Side-chain replacements in a minibinder against a heavy-metal-associated domain protein

The target, a heavy-metal-associated domain-containing protein from a Bacteroidota bacterium: MRAYIIAALFGGTGLWAQLDTIRVKSANIVCQTCRRTIIRGLSTQKGIRHVEVNVAQKTIQVVYRPDKTNPDRIRQAIARLGYDADEVPRDPAAFERLPACCKRPEAHEVGP

The starting 88-residue minibinder: GEEGEISFEEYDEFMERIIERIKEKGMDEYFESEEELEDFANEVFFWLRYVIDEELGEEYLGEFLQNFENFEKLLDEILEEYRRELEA

A model of the two together, with the target as the first chain:
């Protein structure tokens, strides 16, 4: 019923009145595979509306509905994927299950 | 999992359907790489989720995927809005 109204407003104006944003630092983001894993993992979570991952700056920006989730839940979700999330340490078992490119130390050789 | 959370399999199916539709409409020509196409598809997924959440509730994402006709209609509306923005 209201889908066409939201779609029409999408092109010119947004309806983000009840959304918050958090920016999470994650030091073990090292490659585009990490980025895709984080986007995929957060996209399945309740209340998430947008995820941006900056591999070079090792940051995750999440837009979310504060009535559906909160920063603590988001950090925990990232940690469960195997990535440090601000002060929340990554789950070691999840980290070990990541692809090899995600487990290398600092990404000083990042490239396509 | 919590109520309103979808499975990785459901997410993957959503993404596959979105990317397929983007290609069917010829909109993949706006993107230079598979990564750019996937990023665009994930943005479309978030808008689908936003609309479904407002109309039905988050617990219906998986069920909405099973309703092929409604899914494609909503997906087409979203993609046409993006086409207008890309061409404006």
């Amino acid at each position: 019923m209201r889908a066409y109204i939201i779609a029409a407003l999408f092109g010119g104006t947004g309806l983000w009145a009840q959304l918050d944003t958090i920016r999470v630092k994650s030091a073990n983001i090292v490659c585009q595979t990490c980025r895709r894993t984080i986007i995929r993992g957060l996209s399945t979570q309740k209340g998430i509306r947008h995820v941006e991952v900056n591999v070079a700056q090792k940051t995750i920006q999440v837009v979310y509905r504060p009535d559906k989730t909160n920063p603590d839940r988001i950090r925990q979700a990232i940690a469960r994927l195997g990535y440090d999330a601000d002060e929340v340490p990554r789950d070691p078992a999840a980290f070990e299950r990541l692809p090899a490119c995600c487990k290398r130390p600092e990404a000083h050789e990042v490239g396509p | 999992g919590e109520e309103g959370e979808i499975s990785f399999e459901e997410y993957d199916e959503f993404m596959e359907r979105i990317i397929e539709r983007i290609k069917e409409k010829g909109m993949d020509e706006y993107f230079e790489s598979e990564e750019e196409l996937e990023d665009f598809a994930n943005e479309v997924f978030f808008w689908l989720r936003y609309v479904i959440d407002e109309e039905l509730g988050e617990e219906y994402l998986g069920e909405f995927l099973q309703n092929f006709e409604n899914f494609e209609k909503l997906l087409d509306e979203i993609l046409e809005e993006y086409r207008r923005e890309l061409e404006a």

The site on the target ran from a helix bearing Arg35, Arg36, Arg40, Ser43 and Thr44, through the Gln45–Ile48 loop, into a strand beginning at Arg49. All structures and binding effects here are a prediction model's best guesses, not measurements. Each mutant was built from and compared with the template, meaning the best design so far.

The E35L/F46Y mutant was predicted to associate with the target far less readily than the template. In the binder's second helix, Leu35 gave up a salt bridge to target Arg36. Tyr46 hydrogen-bonded to target Ser43 and Val51 but lost the phenylalanine's contact with Ile48, and the binder shifted. Either replacement could have been responsible.

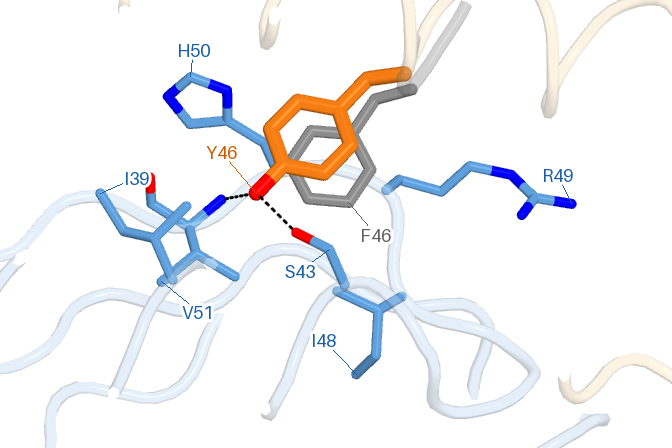
F46Y beside target Ser43 and Ile48–Val51, with the old side chain gray, the new one orange and target residues blue. Here and below, any dashes link polar atoms that lie close in one sampled model; a bond that most other predictions lack is treated as absent in the text.

Introducing E5S, Y11H, Y82W and E85S gave a predicted decline in binding. Ser5, in the binder's N-terminal loop, lost the glutamate's hydrogen bond to target Gln45. His11, in the first helix, still lay against target Arg40, Ser43 and Thr44, though with a smaller, more polar ring. Neither of the other positions made appreciable contact.

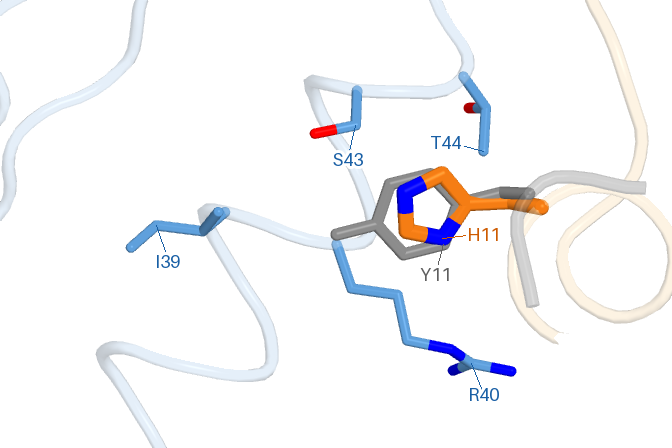
Y11H with target Arg40, Ser43 and Thr44.

The F46Y/D53Q mutant's affinity was estimated to be lower than the template's. Tyr46 again gained a hydrogen bond to target Ser43 and lost Ile48. Neutral Gln53 could not keep the aspartate's salt bridge to target Arg49, a plausible cost on this basic surface.

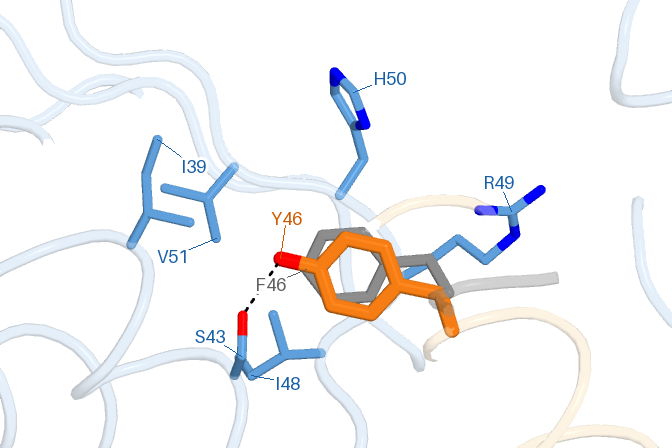
F46Y with target Ser43, Arg49 and His50.

Between the template and the E5L/Y50A mutant, the better predicted binder was the mutant, which became the new template. Leu5 traded the Gln45 hydrogen bond for packing on target Lys46 and a backbone hydrogen bond with Thr44. Ala50 only grazed target Arg49, where the tyrosine had rested. The binder resettled, perhaps helped by the lost bulk, and its own Arg49 gained a hydrogen bond to the target's Ile48 backbone.

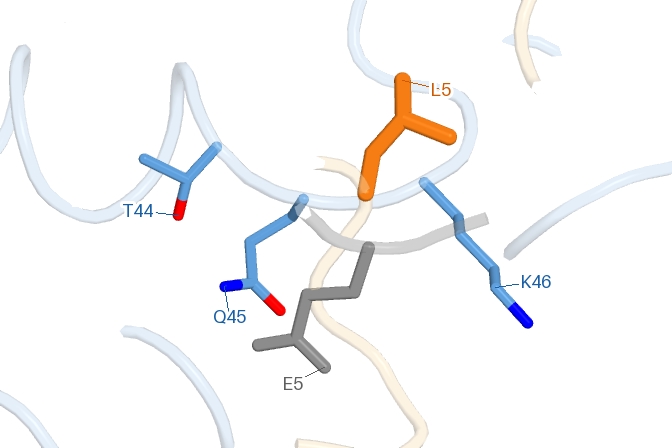
E5L with target Thr44, Gln45 and Lys46.

With F8A, D12N, E43R and Y82F, the result was a far looser binder in the model. Ala8 could not fill in for a ring that had covered target Arg40, Gly41 and Thr44. Asn12 reduced a salt bridge with target Arg40 to a hydrogen bond, and Arg43 lost the glutamate's hydrogen bond to target His50. Position 82 stayed off the interface.

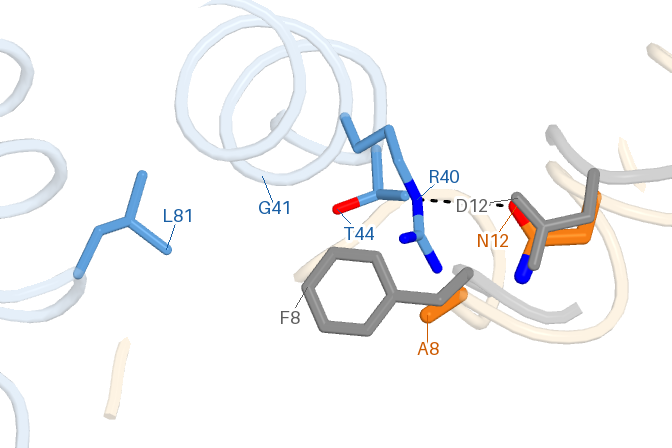
F8A and D12N with target Arg40, Gly41 and Thr44.

F8Y with D53S was evaluated for binding, and the computed call was unfavorable. Tyr8 kept the phenylalanine's contacts, whereas Ser53 lost salt bridges to target Arg49 and Arg65. The missing charge seemed the likelier cause, though the added hydroxyl was not tested alone.

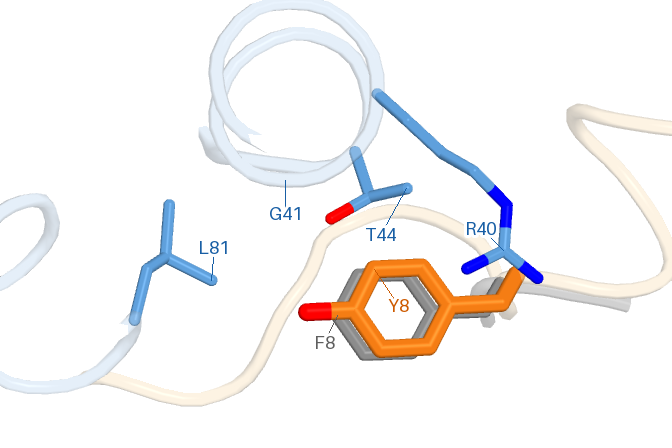
F8Y with target Arg40, Gly41 and Thr44.

The E3Q/Y11S/E35T/R49F mutant was expected to associate much less readily than the template. The model could not place it reliably, so its contacts were unknown. Among the groups removed were the Tyr11 ring and the guanidinium of binder Arg49, which had hydrogen-bonded to the target backbone at Ser43, Gln45 and Ile48.

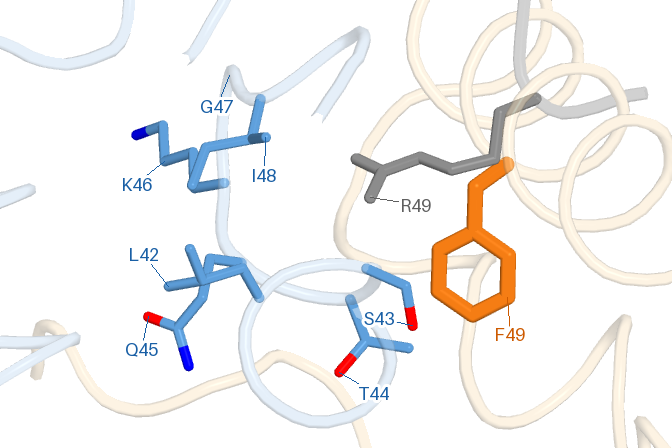
R49F with target residues Leu42 through Ile48.

Combining E3D, I6V, F8D and W47Q brought a modelled drop in binding. Asp3 gained salt bridges to target Arg73 and Arg80, and Asp8 gained one to Arg40. However, Asp8 no longer covered target Gly41 and Thr44, and Val6 lacked the isoleucine's backbone hydrogen bond with Thr44. Gln47 swapped one N-terminal target contact for another. The new charge pairs apparently did not offset the losses.

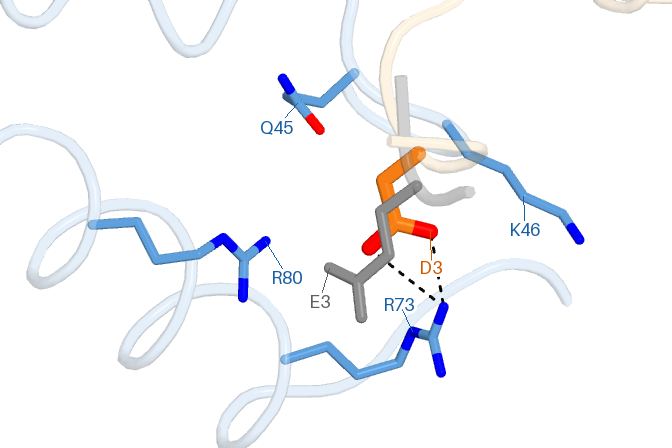
E3D with target Lys46, Arg73 and Arg80.

For E35H/D53S, the estimated affinity fell far below the template's. His35 rested on target Gln32 and lost a backbone hydrogen bond to Arg36. Ser53 again forfeited both salt bridges, adding to the evidence that this position suited an acid.

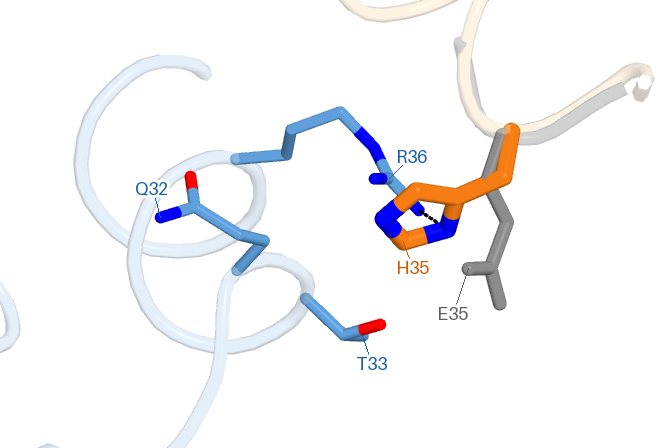
E35H with target Gln32 and Arg36, the old binder overlaid on the new pose.

Of the template and the I6L/Y82F mutant, neither was clearly the better predicted binder, so the template stayed. Leu6 kept both the packing and the backbone hydrogen bond with target Thr44, as suits a similarly sized aliphatic residue. Phe82 remained away from the target.

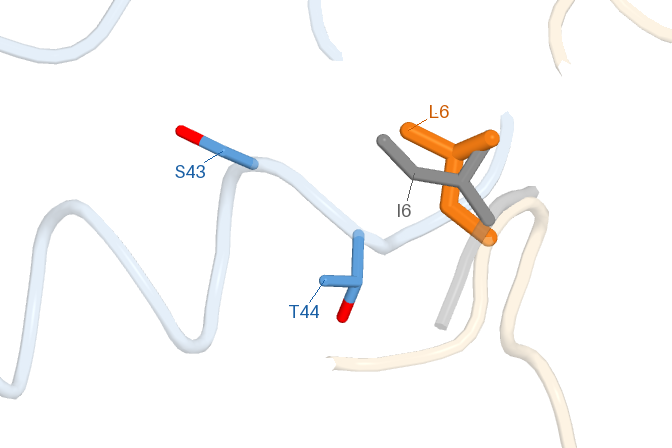
I6L with target Ser43 and Thr44.

The replacements E3Y, E35F, W47Q and E85A produced a tighter predicted binder, which took over as the template. Tyr3 kept its backbone pairing with target Lys46 and added packing and a hydrogen bond with Arg73. Phe35 lay against target Gln32 and Arg36, whose long side chains can support a ring. Gln47 and Ala85 made no lasting contact. The two aromatics plausibly contributed, but neither was isolated.

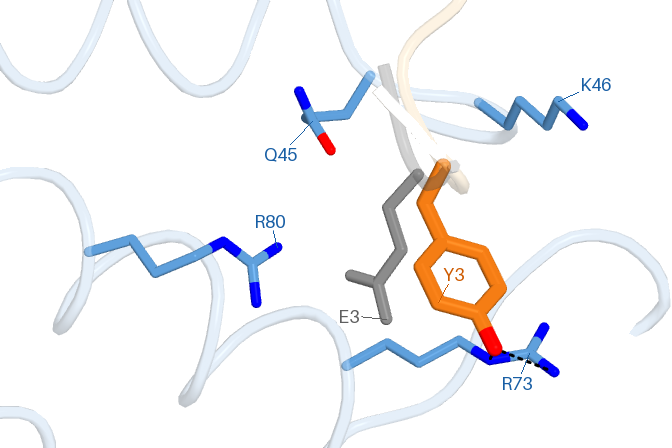
E3Y with target Lys46, Arg73 and Arg80.

For V51A with E58L, the computed verdict was strongly unfavorable. Ala51 lost the valine's contact with target Phe10. In the binder's third helix, Glu58 had sat against target Lys46 and Lys68 while hydrogen-bonding to the Gly47 backbone. Leu58 only touched Gly47, and a hydrocarbon probably suited that cationic spot poorly.

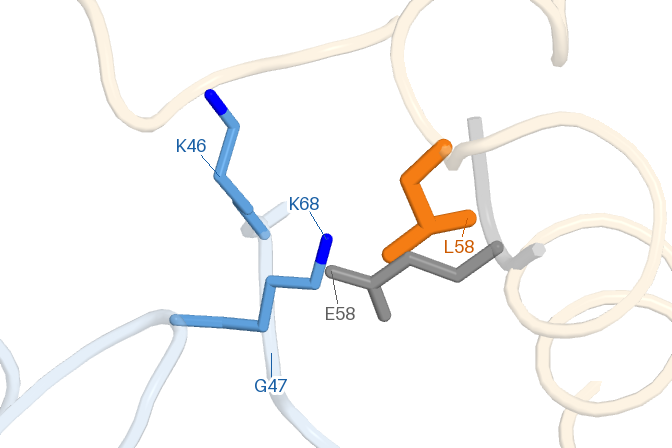
E58L with target Lys46, Gly47 and Lys68.

The E58Q/E77K mutant was modelled as associating less readily than the template. Gln58 kept the glutamate's contacts, and position 77 had none. Still, the binder shifted and its Asp53 lost the salt bridge to target Arg49. Both replacements made the binder less negative, which may have weakened its attraction to the basic site.

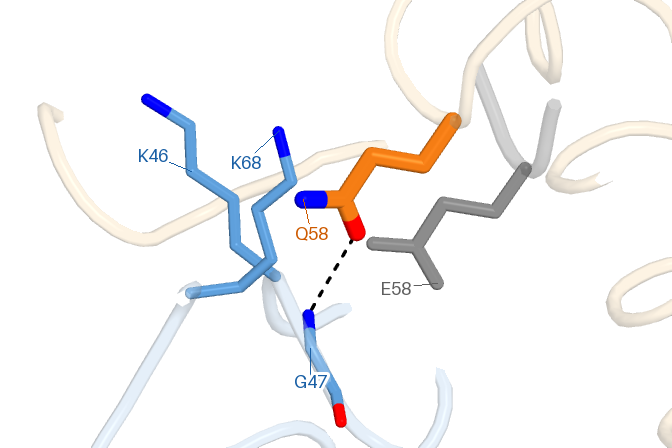
E58Q with target Lys46, Gly47 and Lys68.

Introducing E43I and R49F led to a steep predicted decline, with no trustworthy placement on the target. Isoleucine could not reproduce the hydrogen bond to target His50, nor phenylalanine those to the target backbone. Both mutants carrying R49F had now behaved this way, implicating the binder's arginine.

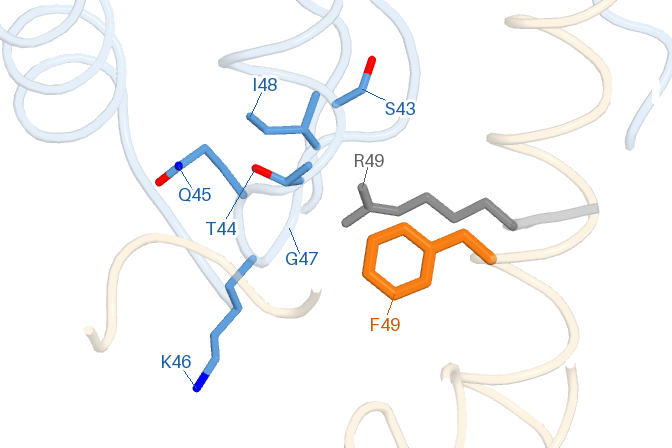
R49F with target Ser43, Gln45 and Ile48.

The affinity of the D12P/E58A/F64M/L74I mutant was estimated to be much lower than the template's. Pro12 lost the salt bridge to target Arg40 and may have strained the first helix, while Ala58 lost contact altogether. Positions 64 and 74 were essentially outside the interface. As the binder moved, its N-terminal loop lost backbone bonds to target Thr44 and Lys46.

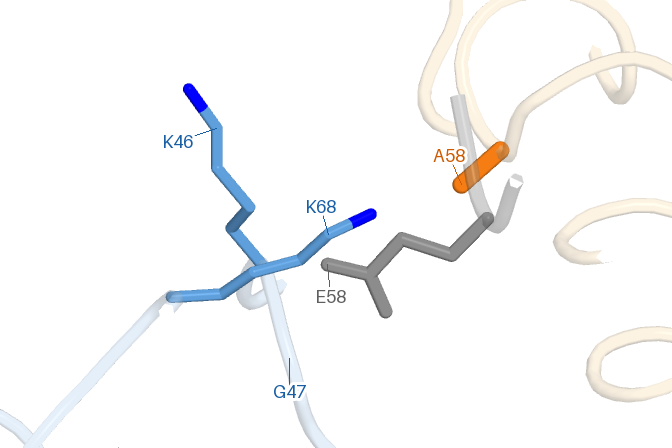
E58A with target Lys46, Gly47 and Lys68.

Between the template and the E55D/E58L mutant, the better predicted binder was the template, by a wide margin. The shorter Asp55 no longer reached target Phe10, and Leu58 held no stable contact in the shifted complex. Every departure from Glu58 had accompanied a predicted loss, although always alongside other replacements.

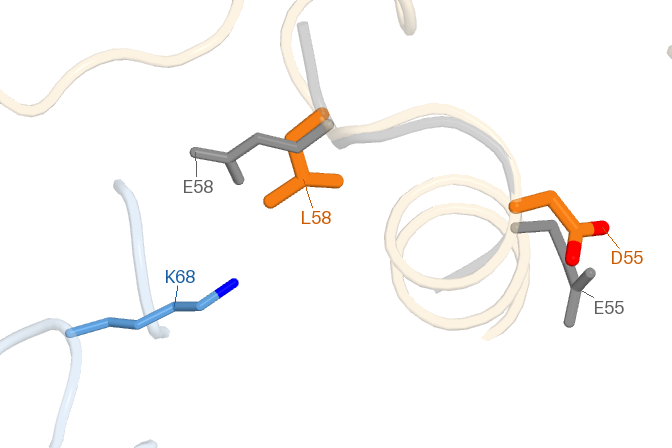
E58L and E55D with target Lys68, the old binder overlaid on the new pose.

Y11M, F35Y, F45M and E55D together gave about as tight a predicted binder as the template, which was retained. Met11 preserved packing on target Arg40, Ser43 and Thr44, suggesting that nonpolar bulk could stand in for the ring. Tyr35 kept target Gln32 but not Arg36, Met45 settled against Ser43, and Asp55 again lost Phe10. Gains and losses may have cancelled.

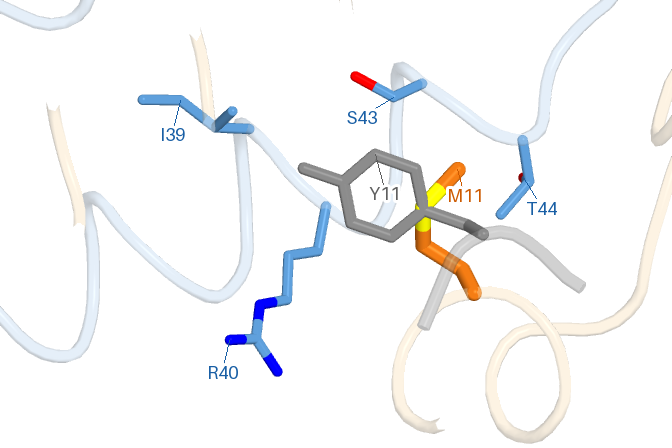
Y11M with target Arg40, Ser43 and Thr44.

Y3D with Y82F received a favorable computed call, and this mutant became the template. Asp3 kept the backbone pairing with target Lys46 and exchanged the tyrosine's Arg73 contacts for salt bridges to both Arg73 and Arg80. Phe82 made no contact and had appeared in an earlier neutral mutant, so Asp3 was the likelier contributor. Its previous, poorer showing had come alongside F8D and other replacements.

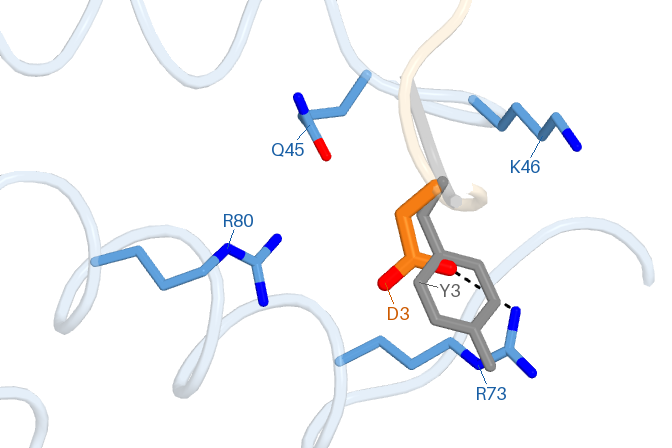
Y3D with target Lys46, Arg73 and Arg80.

That mutant was the best overall, predicted to bind far better than the start, with a confidently modelled interface. It carried E3D, E5L, E35F, W47Q, Y50A, Y82F and E85A.

The final sequence: GEDGLISFEEYDEFMERIIERIKEKGMDEYFESEFELEDFANEVFFQLRAVIDEELGEEYLGEFLQNFENFEKLLDEILEEFRRALEA

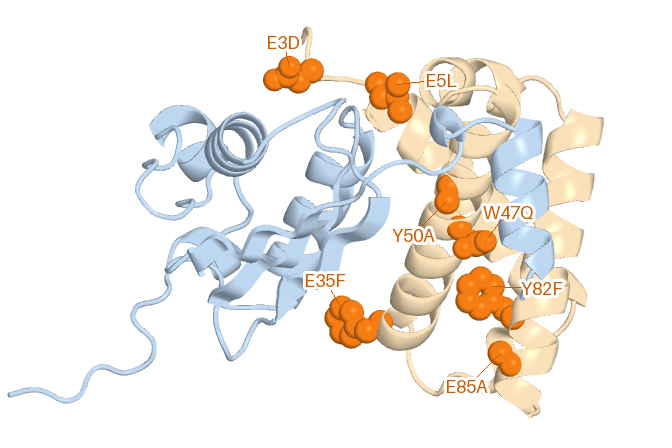
The whole final complex, with the target pale blue, the binder pale orange and side chains differing from the start as orange spheres.

Overall, the predictions favored acids facing this target's basic residues: binder Asp3 at Arg73 and Arg80, Asp12 at Arg40, Asp53 at Arg49 and Arg65, and Glu58 between Lys46 and Lys68. They also favored keeping the binder's Arg49 for backbone hydrogen bonds and its Glu43 against target His50.

Packing was best served by binder Phe8 and a bulky tyrosine or methionine at 11 over target Arg40 and Thr44, Phe46 on the target strand, and phenylalanine or tyrosine at 35. Leu5 and isoleucine or leucine at 6 suited the loop pairing with target Thr44, alongside a small Ala50. With the caveat that replacements always came in groups, the predictions argued against neutralizing the acids at 12, 53 and 58, removing binder Arg49, shrinking Phe8, or putting tyrosine at 46.